# Redesigning a minibinder against ECF RNA polymerase sigma-E factor

An arginine stands out at this binding site, set between a histidine and a lysine on one face of a helix and offering both a positive charge and a long stem to pack against. It belongs to the target, ECF RNA polymerase sigma-E factor from Planctomycetia. All structures and outcomes here reflect a computer's prediction of the interface, and none comes from an experiment.

Target sequence: MTHDDGHLIQATLRGDSQAYGKLVQKYQDRLLTALVHVCSSRHEAEDALQDAFVQAYLKLSSFAGGSAFYTWLYRIAFNTAISRRRRRRDESSVEQNRELTGEEPEDDGEGVDENLLRQERAVQVQRALGKLSDEHRAILVLREVDGCDYDHIADILELPVGTVRSRLHRARLHLKEELSAILQAEGSEDGYG

Starting binder, 63 residues: MSKYKKINYAEFKGLSIDDKIIAIILRLIAVIVDIENGNYEPEDVKERLKDLLDAAIDVLKQL

A model of the two together, with the target as the first chain:
Amino acid sequence: MTHDDGHLIQATLRGDSQAYGKLVQKYQDRLLTALVHVCSSRHEAEDALQDAFVQAYLKLSSFAGGSAFYTWLYRIAFNTAISRRRRRRDESSVEQNRELTGEEPEDDGEGVDENLLRQERAVQVQRALGKLSDEHRAILVLREVDGCDYDHIADILELPVGTVRSRLHRARLHLKEELSAILQAEGSEDGYG
Amino acid sequence: MSKYKKINYAEFKGLSIDDKIIAIILRLIAVIVDIENGNYEPEDVKERLKDLLDAAIDVLKQL
């Protein structure tokens, strides 16, 4: 049914905004699910989804049709989510006037950390993923979370397939290293056994 | 709205044992995160876990 997308795309380019709404309805749930694995919360994923569809609309005339529309849309959404995450990191570091002192609440990501020594394995792996470069984290998410095969990843990231294989290997190596470091640091307090 | 894609064993079989284990770990994390966020269907979770079991047995055969 990718040709159905072509008809909706052309209608959208001719000014039919209802056609774009159909593209949104067709893809929003699949795209939201993918973004949940890239973002730190469902709310962030929903915000990135909205931004992604806006960006896709603005760039729609540049879609050449050489790839499936969803592949092109996915690339935009993934890049949008990563950019929003990088910007949040930068703003958090600069916006310090959230009143510095400890008065502000403690993070609360919600109590998970109250027991650093007892972090669950899932949390440890997620921390290790967060320490990777955006490029390495992105390719691991595409491969292992979203289930994209190598050719699809190559299309999304605009890389040769051989580069996809080598980047996946390097990303996995870095994840192993980061996870090992986290496990070793927490295991040094292993006296709980 | 299942979007689960099974492990591509042609691509998986060529990985080193370490890379296979990392791939399995990441797919397990994806299942856990989807459940925690309420973004799952029970049938999909069951199929994802069966696929991961097969992958783990493939690793075991290399040992």

The arginine is the target's Arg172. The binder's second helix runs past it and along a hydrophobic patch that includes the target's Val125, Leu129, Leu140 and Leu175. Each round mutates the parent sequence, meaning the best design so far.

Round 1. The mutation is asparagine in place of Ile29, which packs from the binder's second helix against the target's Ala122 and Val125. With it, binding is predicted to strengthen. Asn29 touches the same residues, so the contacts do not explain the gain, although the position evidently tolerates a polar side chain. This variant becomes the parent sequence.

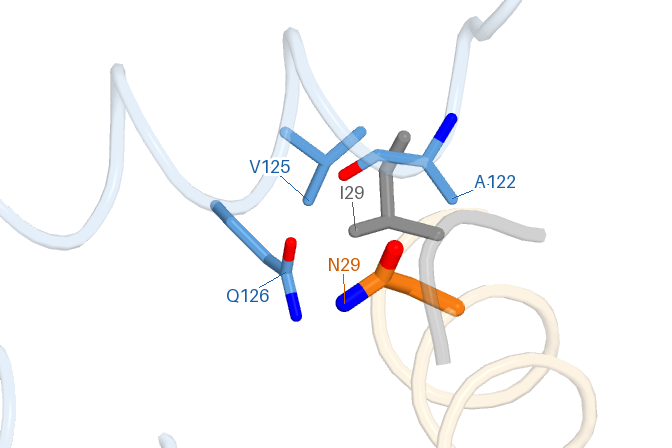
Asparagine in place of Ile29 near the target's Ala122, Val125 and Gln126, with the old side chain gray, the new one orange and target residues blue. Dashes in these pictures mark polar contacts in a single prediction; the text follows the consensus of the predictions, so the two can differ.

Round 2. Aspartate goes in place of Phe12, a first-helix residue with no lasting hold on the target. The predicted outcome, relative to the parent sequence, is a wash. Asp12 forms a salt bridge with the target's Arg143, whose backbone gains a hydrogen bond to the binder's Asn8 but loses one to the binder's Arg27. The binder's Lys5 also leaves the target's Gly147. These changes may cancel out, and Phe12 stays.

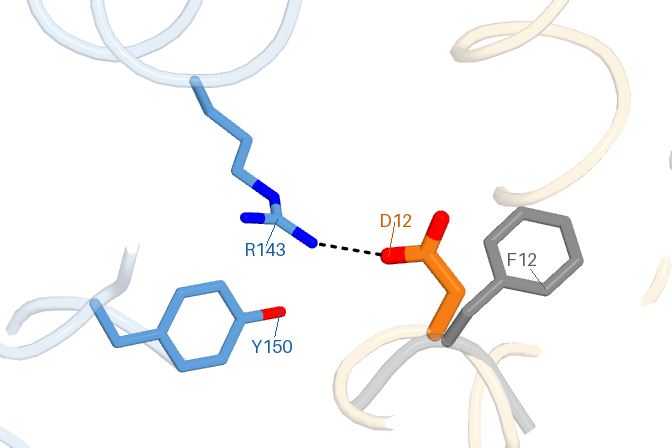
Aspartate in place of Phe12, shown with the target's Arg143 and Tyr150.

Round 3. Next comes glutamine in place of Met1, which makes no consistent target contact from the binder's N-terminal loop. This variant's computed binding is on par with that of the parent sequence. Gln1 finds no regular partner either, probably because the position lies outside the working interface. The mutation is not kept.

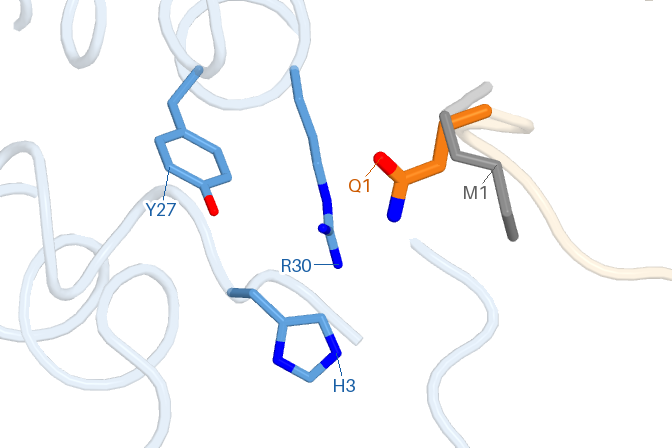
Glutamine in place of Met1, shown with the target's His3, Tyr27 and Arg30.

Round 4. Histidine goes in place of Ala23, a second-helix residue that only grazes the target's Glu144 and Arg172. With this mutation, the model expects binding to weaken. His23 packs against Glu144 and hydrogen-bonds to it, but the binder's Asp19 loses its hydrogen bond to the target's His169, and the binder's Ile22 comes away from Arg172. The ring may be too bulky for this gap, making its own contact at its neighbors' expense. Ala23 stays.

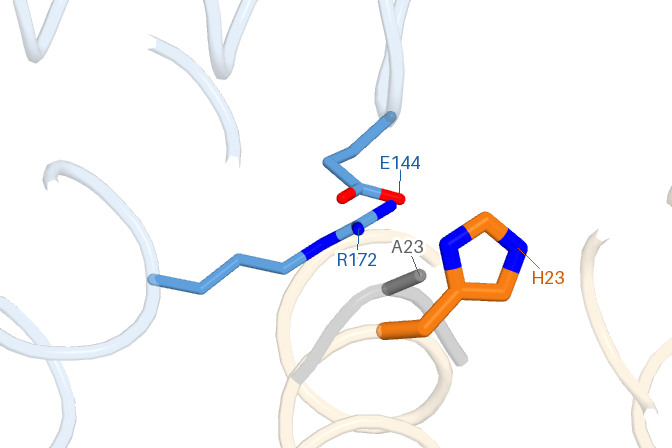
Histidine in place of Ala23, beside the target's Glu144 and Arg172.

Round 5. The mutation is threonine in place of Lys5, a loop residue resting on the target's Gly147. Against the parent sequence, the computed result is neither gain nor loss. Thr5 still rests on Gly147, while farther away the binder's Asp34 replaces Asn39 as hydrogen-bond partner to the target's Thr33. Touching a glycine seems to need neither lysine's length nor its charge. The parent sequence is unchanged.

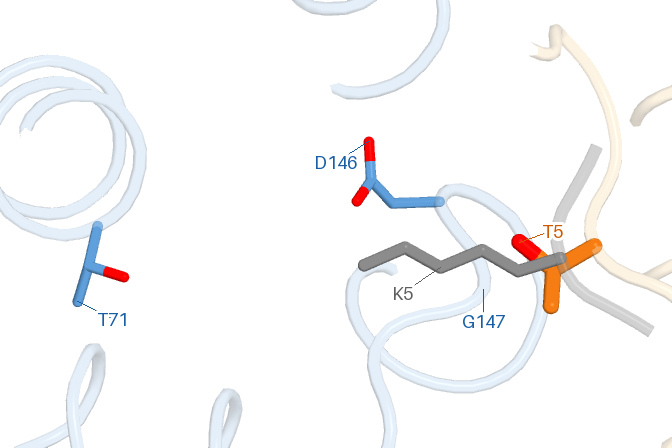
Threonine in place of Lys5, shown with the target's Thr71, Asp146 and Gly147.

Round 6. Phenylalanine goes in place of Leu15, which packs against the target's Arg172 from the loop before the binder's second helix. This variant is predicted to bind more weakly than the parent sequence. Phe15 packs against the same arginine, so the contacts leave the loss unexplained. Aromatic rings often pair well with arginine, but leucine's smaller shape may fit better here, and Leu15 is retained.

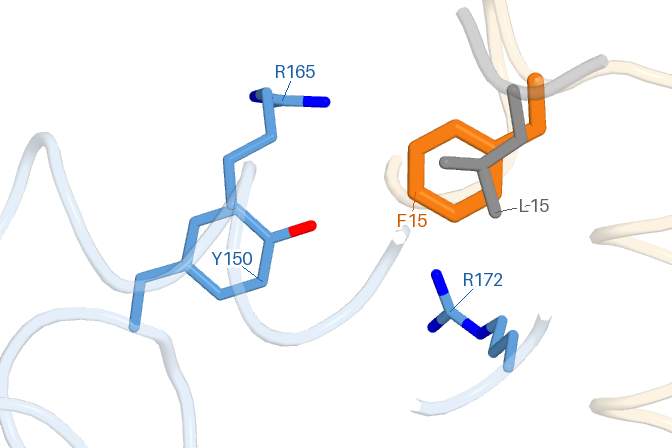
Phenylalanine in place of Leu15, near the target's Tyr150, Arg165 and Arg172.

Round 7. This round puts proline in place of Lys5, the loop residue on the target's Gly147. Predicted binding persists essentially unchanged. Pro5 touches the target's Asp146 as well as Gly147, and the binder's Glu11 gains a hydrogen bond to the target's Tyr150. With lysine, threonine and proline faring alike, the position looks permissive. Lys5 stays.

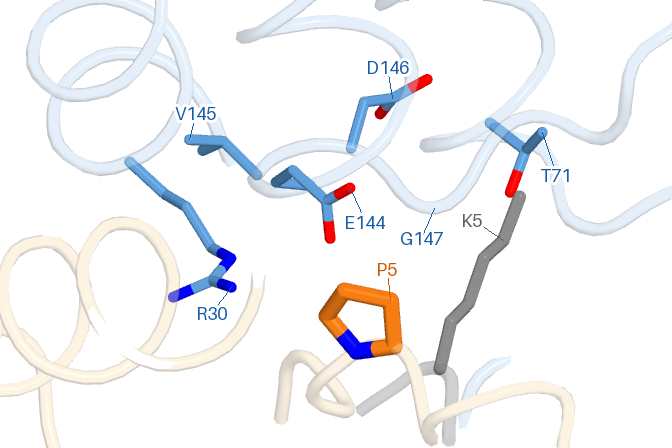
Proline in place of Lys5, shown with the target's Arg30, Thr71 and the stretch from Glu144 to Gly147.

Round 8. Three mutations come together: serine in place of Asn8, glutamine in place of Ile22 and glutamate in place of Asp34. In the loop, Asn8 brushes the target's Arg143 and Asp149. On the second helix, Ile22 packs against the target's Arg172 and Lys176, and Asp34 lightly touches the target's Thr33 and His37. The predicted outcome is a large loss. The model cannot place the binder reliably, so no new contacts can be read. Losing the hydrophobic Ile22 is a plausible cause, but the mutations cannot be judged separately. None is kept.

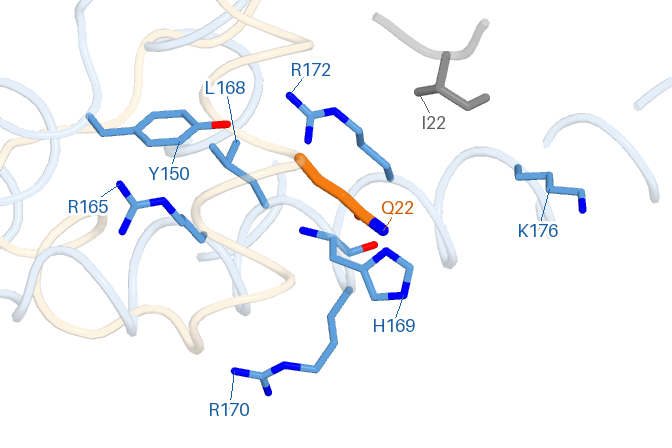
Glutamine in place of Ile22, with the variant overlaid on the parent's pose, near the target's His169, Arg172 and Lys176.

Round 9. Leucine goes in place of Arg27, a second-helix residue that packs against the target's Glu144, forms a salt bridge with it and hydrogen-bonds to the backbone of the target's Arg143. The variant's modelled binding is weaker than the parent's. Leu27 keeps the packing but can make neither polar bond, which likely leaves the acidic Glu144 less well satisfied. The binder's Ile25 reaches the target's Leu179, while its Lys5 and Asn39 lose contacts. Arg27 stays.

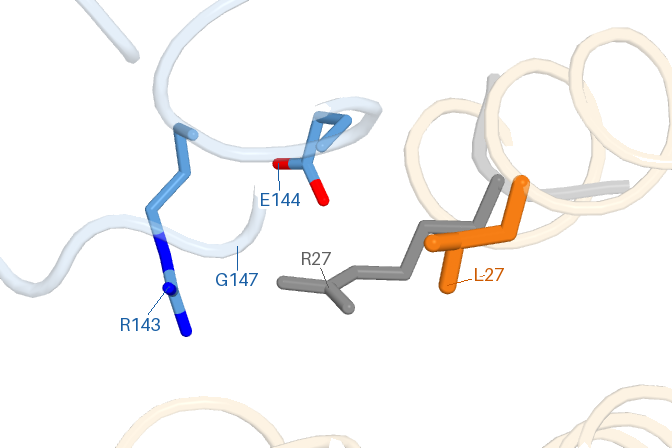
Leucine in place of Arg27, beside the target's Arg143, Glu144 and Gly147.

Round 10. The mutation is tryptophan in place of Ile22, which lies against the target's Arg172 and Lys176. With it, binding is expected to weaken. Trp22 keeps those partners and extends to the target's Leu175 and Leu179, but the binder's Asp18 no longer packs against Lys176. The large ring may crowd this spot, a reminder that touching more does not mean fitting better. Ile22 is retained.

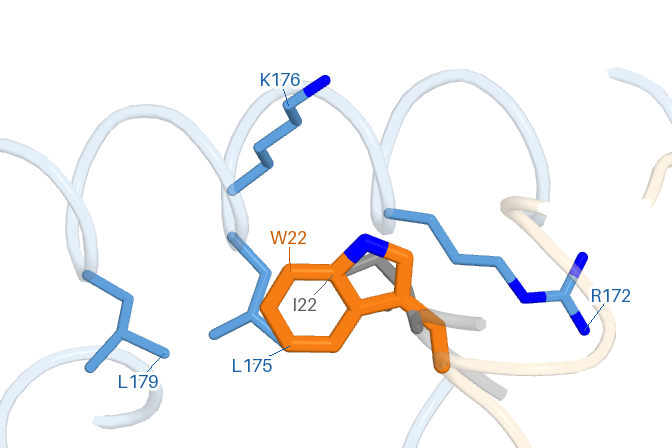
Tryptophan in place of Ile22, against the target's Arg172, Leu175, Lys176 and Leu179.

Round 11. This round combines aspartate in place of Asn8, glutamate in place of Asp19 and serine in place of Ala23. Asn8 only skims the target's Arg143 and Asp149, as Ala23 does the target's Glu144 and Arg172. Asp19, on the second helix, hydrogen-bonds to the target's His169 and packs against Arg172. The computed outcome is a large gain over the parent sequence. Asp8 forms a salt bridge with Arg143, Glu19 forms one with Arg172 while keeping the bond to His169, and Ser23 hydrogen-bonds to Glu144. The binder's Glu11 also picks up Arg172 and a hydrogen bond to the target's Tyr150, and its Ile22 reaches the target's Leu175. Better charge pairing probably helps, and serine may supply a hydrogen bond without the bulk of histidine, but this round cannot divide the credit. All three mutations enter the parent sequence.

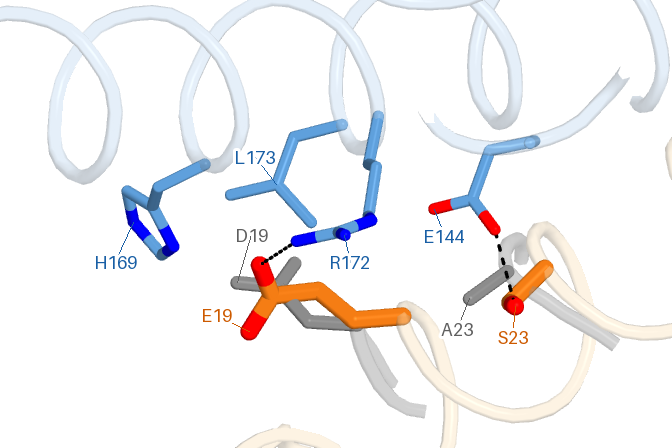
Glutamate in place of Asp19 and serine in place of Ala23, with the target's Glu144, His169, Arg172 and Leu173.

Round 12. Aspartate goes back in place of Glu19, which engages the target's His169 and Arg172. This variant is predicted to bind less strongly than the parent sequence. Asp19 keeps the hydrogen bond to His169 but loses the salt bridge to Arg172, and the binder's Ile22 slips off the target's Leu175. The charge is the same, so glutamate's extra methylene probably provides the needed reach. This isolates a contribution from Glu19, which stays.

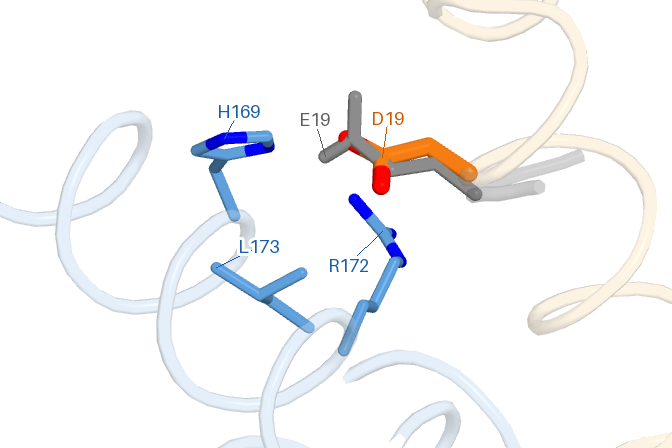
Aspartate in place of Glu19, near the target's His169, Arg172 and Leu173.

Round 13. The mutations are glutamate in place of Leu15, isoleucine in place of Asn29 and lysine in place of Asn39. Leu15 packs against the target's Arg172. In the present parent, Asn29 hydrogen-bonds to the target's His37 besides touching Ala122 and Val125, and the loop residue Asn39 hydrogen-bonds to the target's Asp29. With these changes, predicted binding weakens sharply. Glu15 forms a salt bridge with Arg172 and Lys39 one with Asp29, but Ile29 cannot hydrogen-bond to His37. The binder's Asp8 also loses its bridge to the target's Arg143, and its Glu11 loses those bonds to Arg172 and Tyr150 gained in round 11. Glu15 may compete with acids already in place, though no single mutation can be blamed. All are dropped.

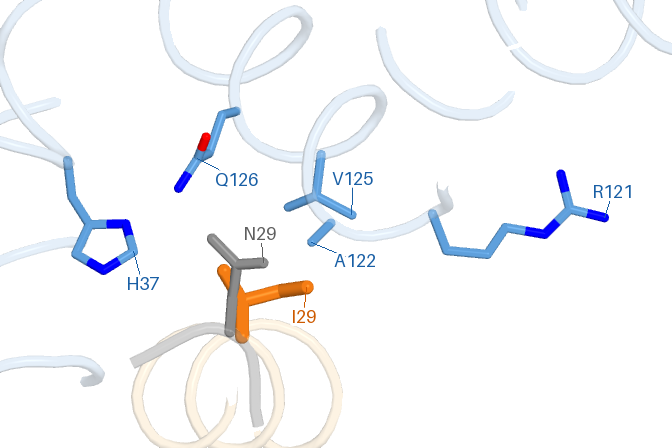
Isoleucine in place of Asn29, among the target's His37, Arg121, Ala122, Val125 and Gln126.

Round 14. This round puts tryptophan in place of Leu15, leucine in place of Ala30 and phenylalanine in place of Glu36. Leu15 rests on the target's Arg172. On the second helix, Ala30 packs against the target's Val145, and Glu36 sits near the like charge of the target's Glu120. The predicted result is a heavy loss, with no trustworthy placement of the binder. Every replacement is bulkier, so crowding is plausible, but its source is unresolved. The parent sequence stands.

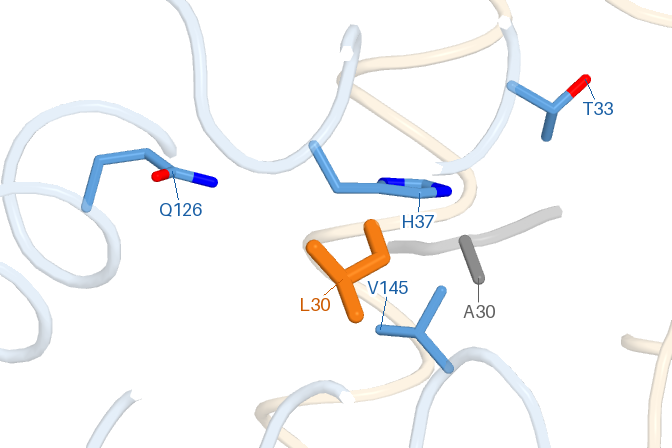
Leucine in place of Ala30, shown with the target's Thr33, His37, Gln126 and Val145.

Round 15. Lysine goes in place of Ile22, which now packs against the target's Arg172, Leu175 and Lys176. This variant's computed binding is far weaker than the parent's, and the model settles on no dependable complex. Lysine would bring a positive charge between two basic residues while removing a branched hydrophobic group. Together with the glutamine and tryptophan variants, this suggests a need for a nonpolar side chain of moderate size. Ile22 stays.

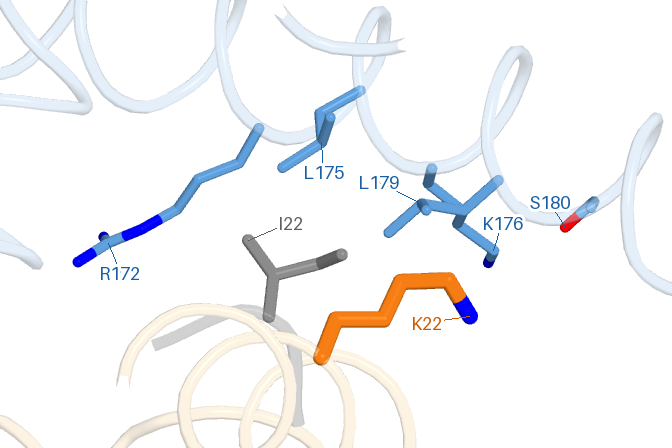
Lysine in place of Ile22, shown with the target's Arg172, Leu175, Lys176, Leu179 and Ser180.

The best design overall is the one from round 11, which differs from the start by Asp8, Glu19, Ser23 and Asn29. Its interface is modelled with confidence, and it is predicted to bind far better than the starting binder.

Final binder: MSKYKKIDYAEFKGLSIDEKIISIILRLNAVIVDIENGNYEPEDVKERLKDLLDAAIDVLKQL

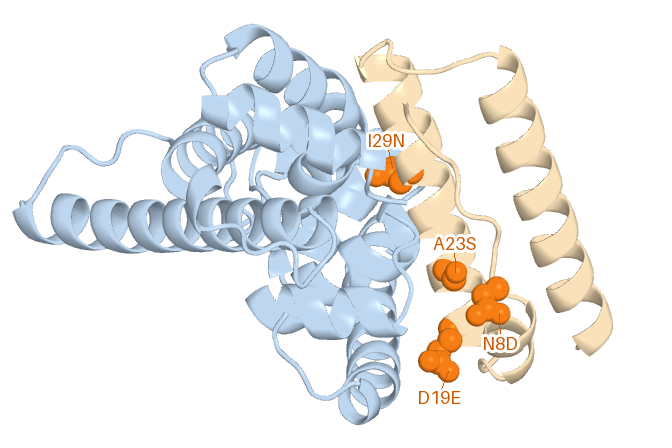
The whole final complex, with the target pale blue, the binder pale orange and side chains that differ from the start as orange spheres.

For this target, the predictions favor a hydrophobic helix face bordered by well-placed charges. The binder's Ile22 and Leu15 pack against the target's Arg172, and medium-sized aliphatic side chains do best among those tried there. The binder's Ile25, Leu26 and Ala30 cover the hydrophobic patch in the models, although none is tested alone.

Around that core, the predictions favor glutamate at binder position 19 to reach the target's Arg172, arginine at 27 to pair with the target's Glu144, and asparagine over isoleucine at 29. Acids at binder positions 8, 11 and 18 meet the target's Arg143, Arg172 and Lys176, and a small serine at 23 bonds to Glu144, though their separate contributions are unknown. Binder positions 1, 5 and 12 tolerate the changes tried. The predictions argue against aromatic bulk at 15, 22 or 23, a positive charge at 22, and any new contact that displaces established ones.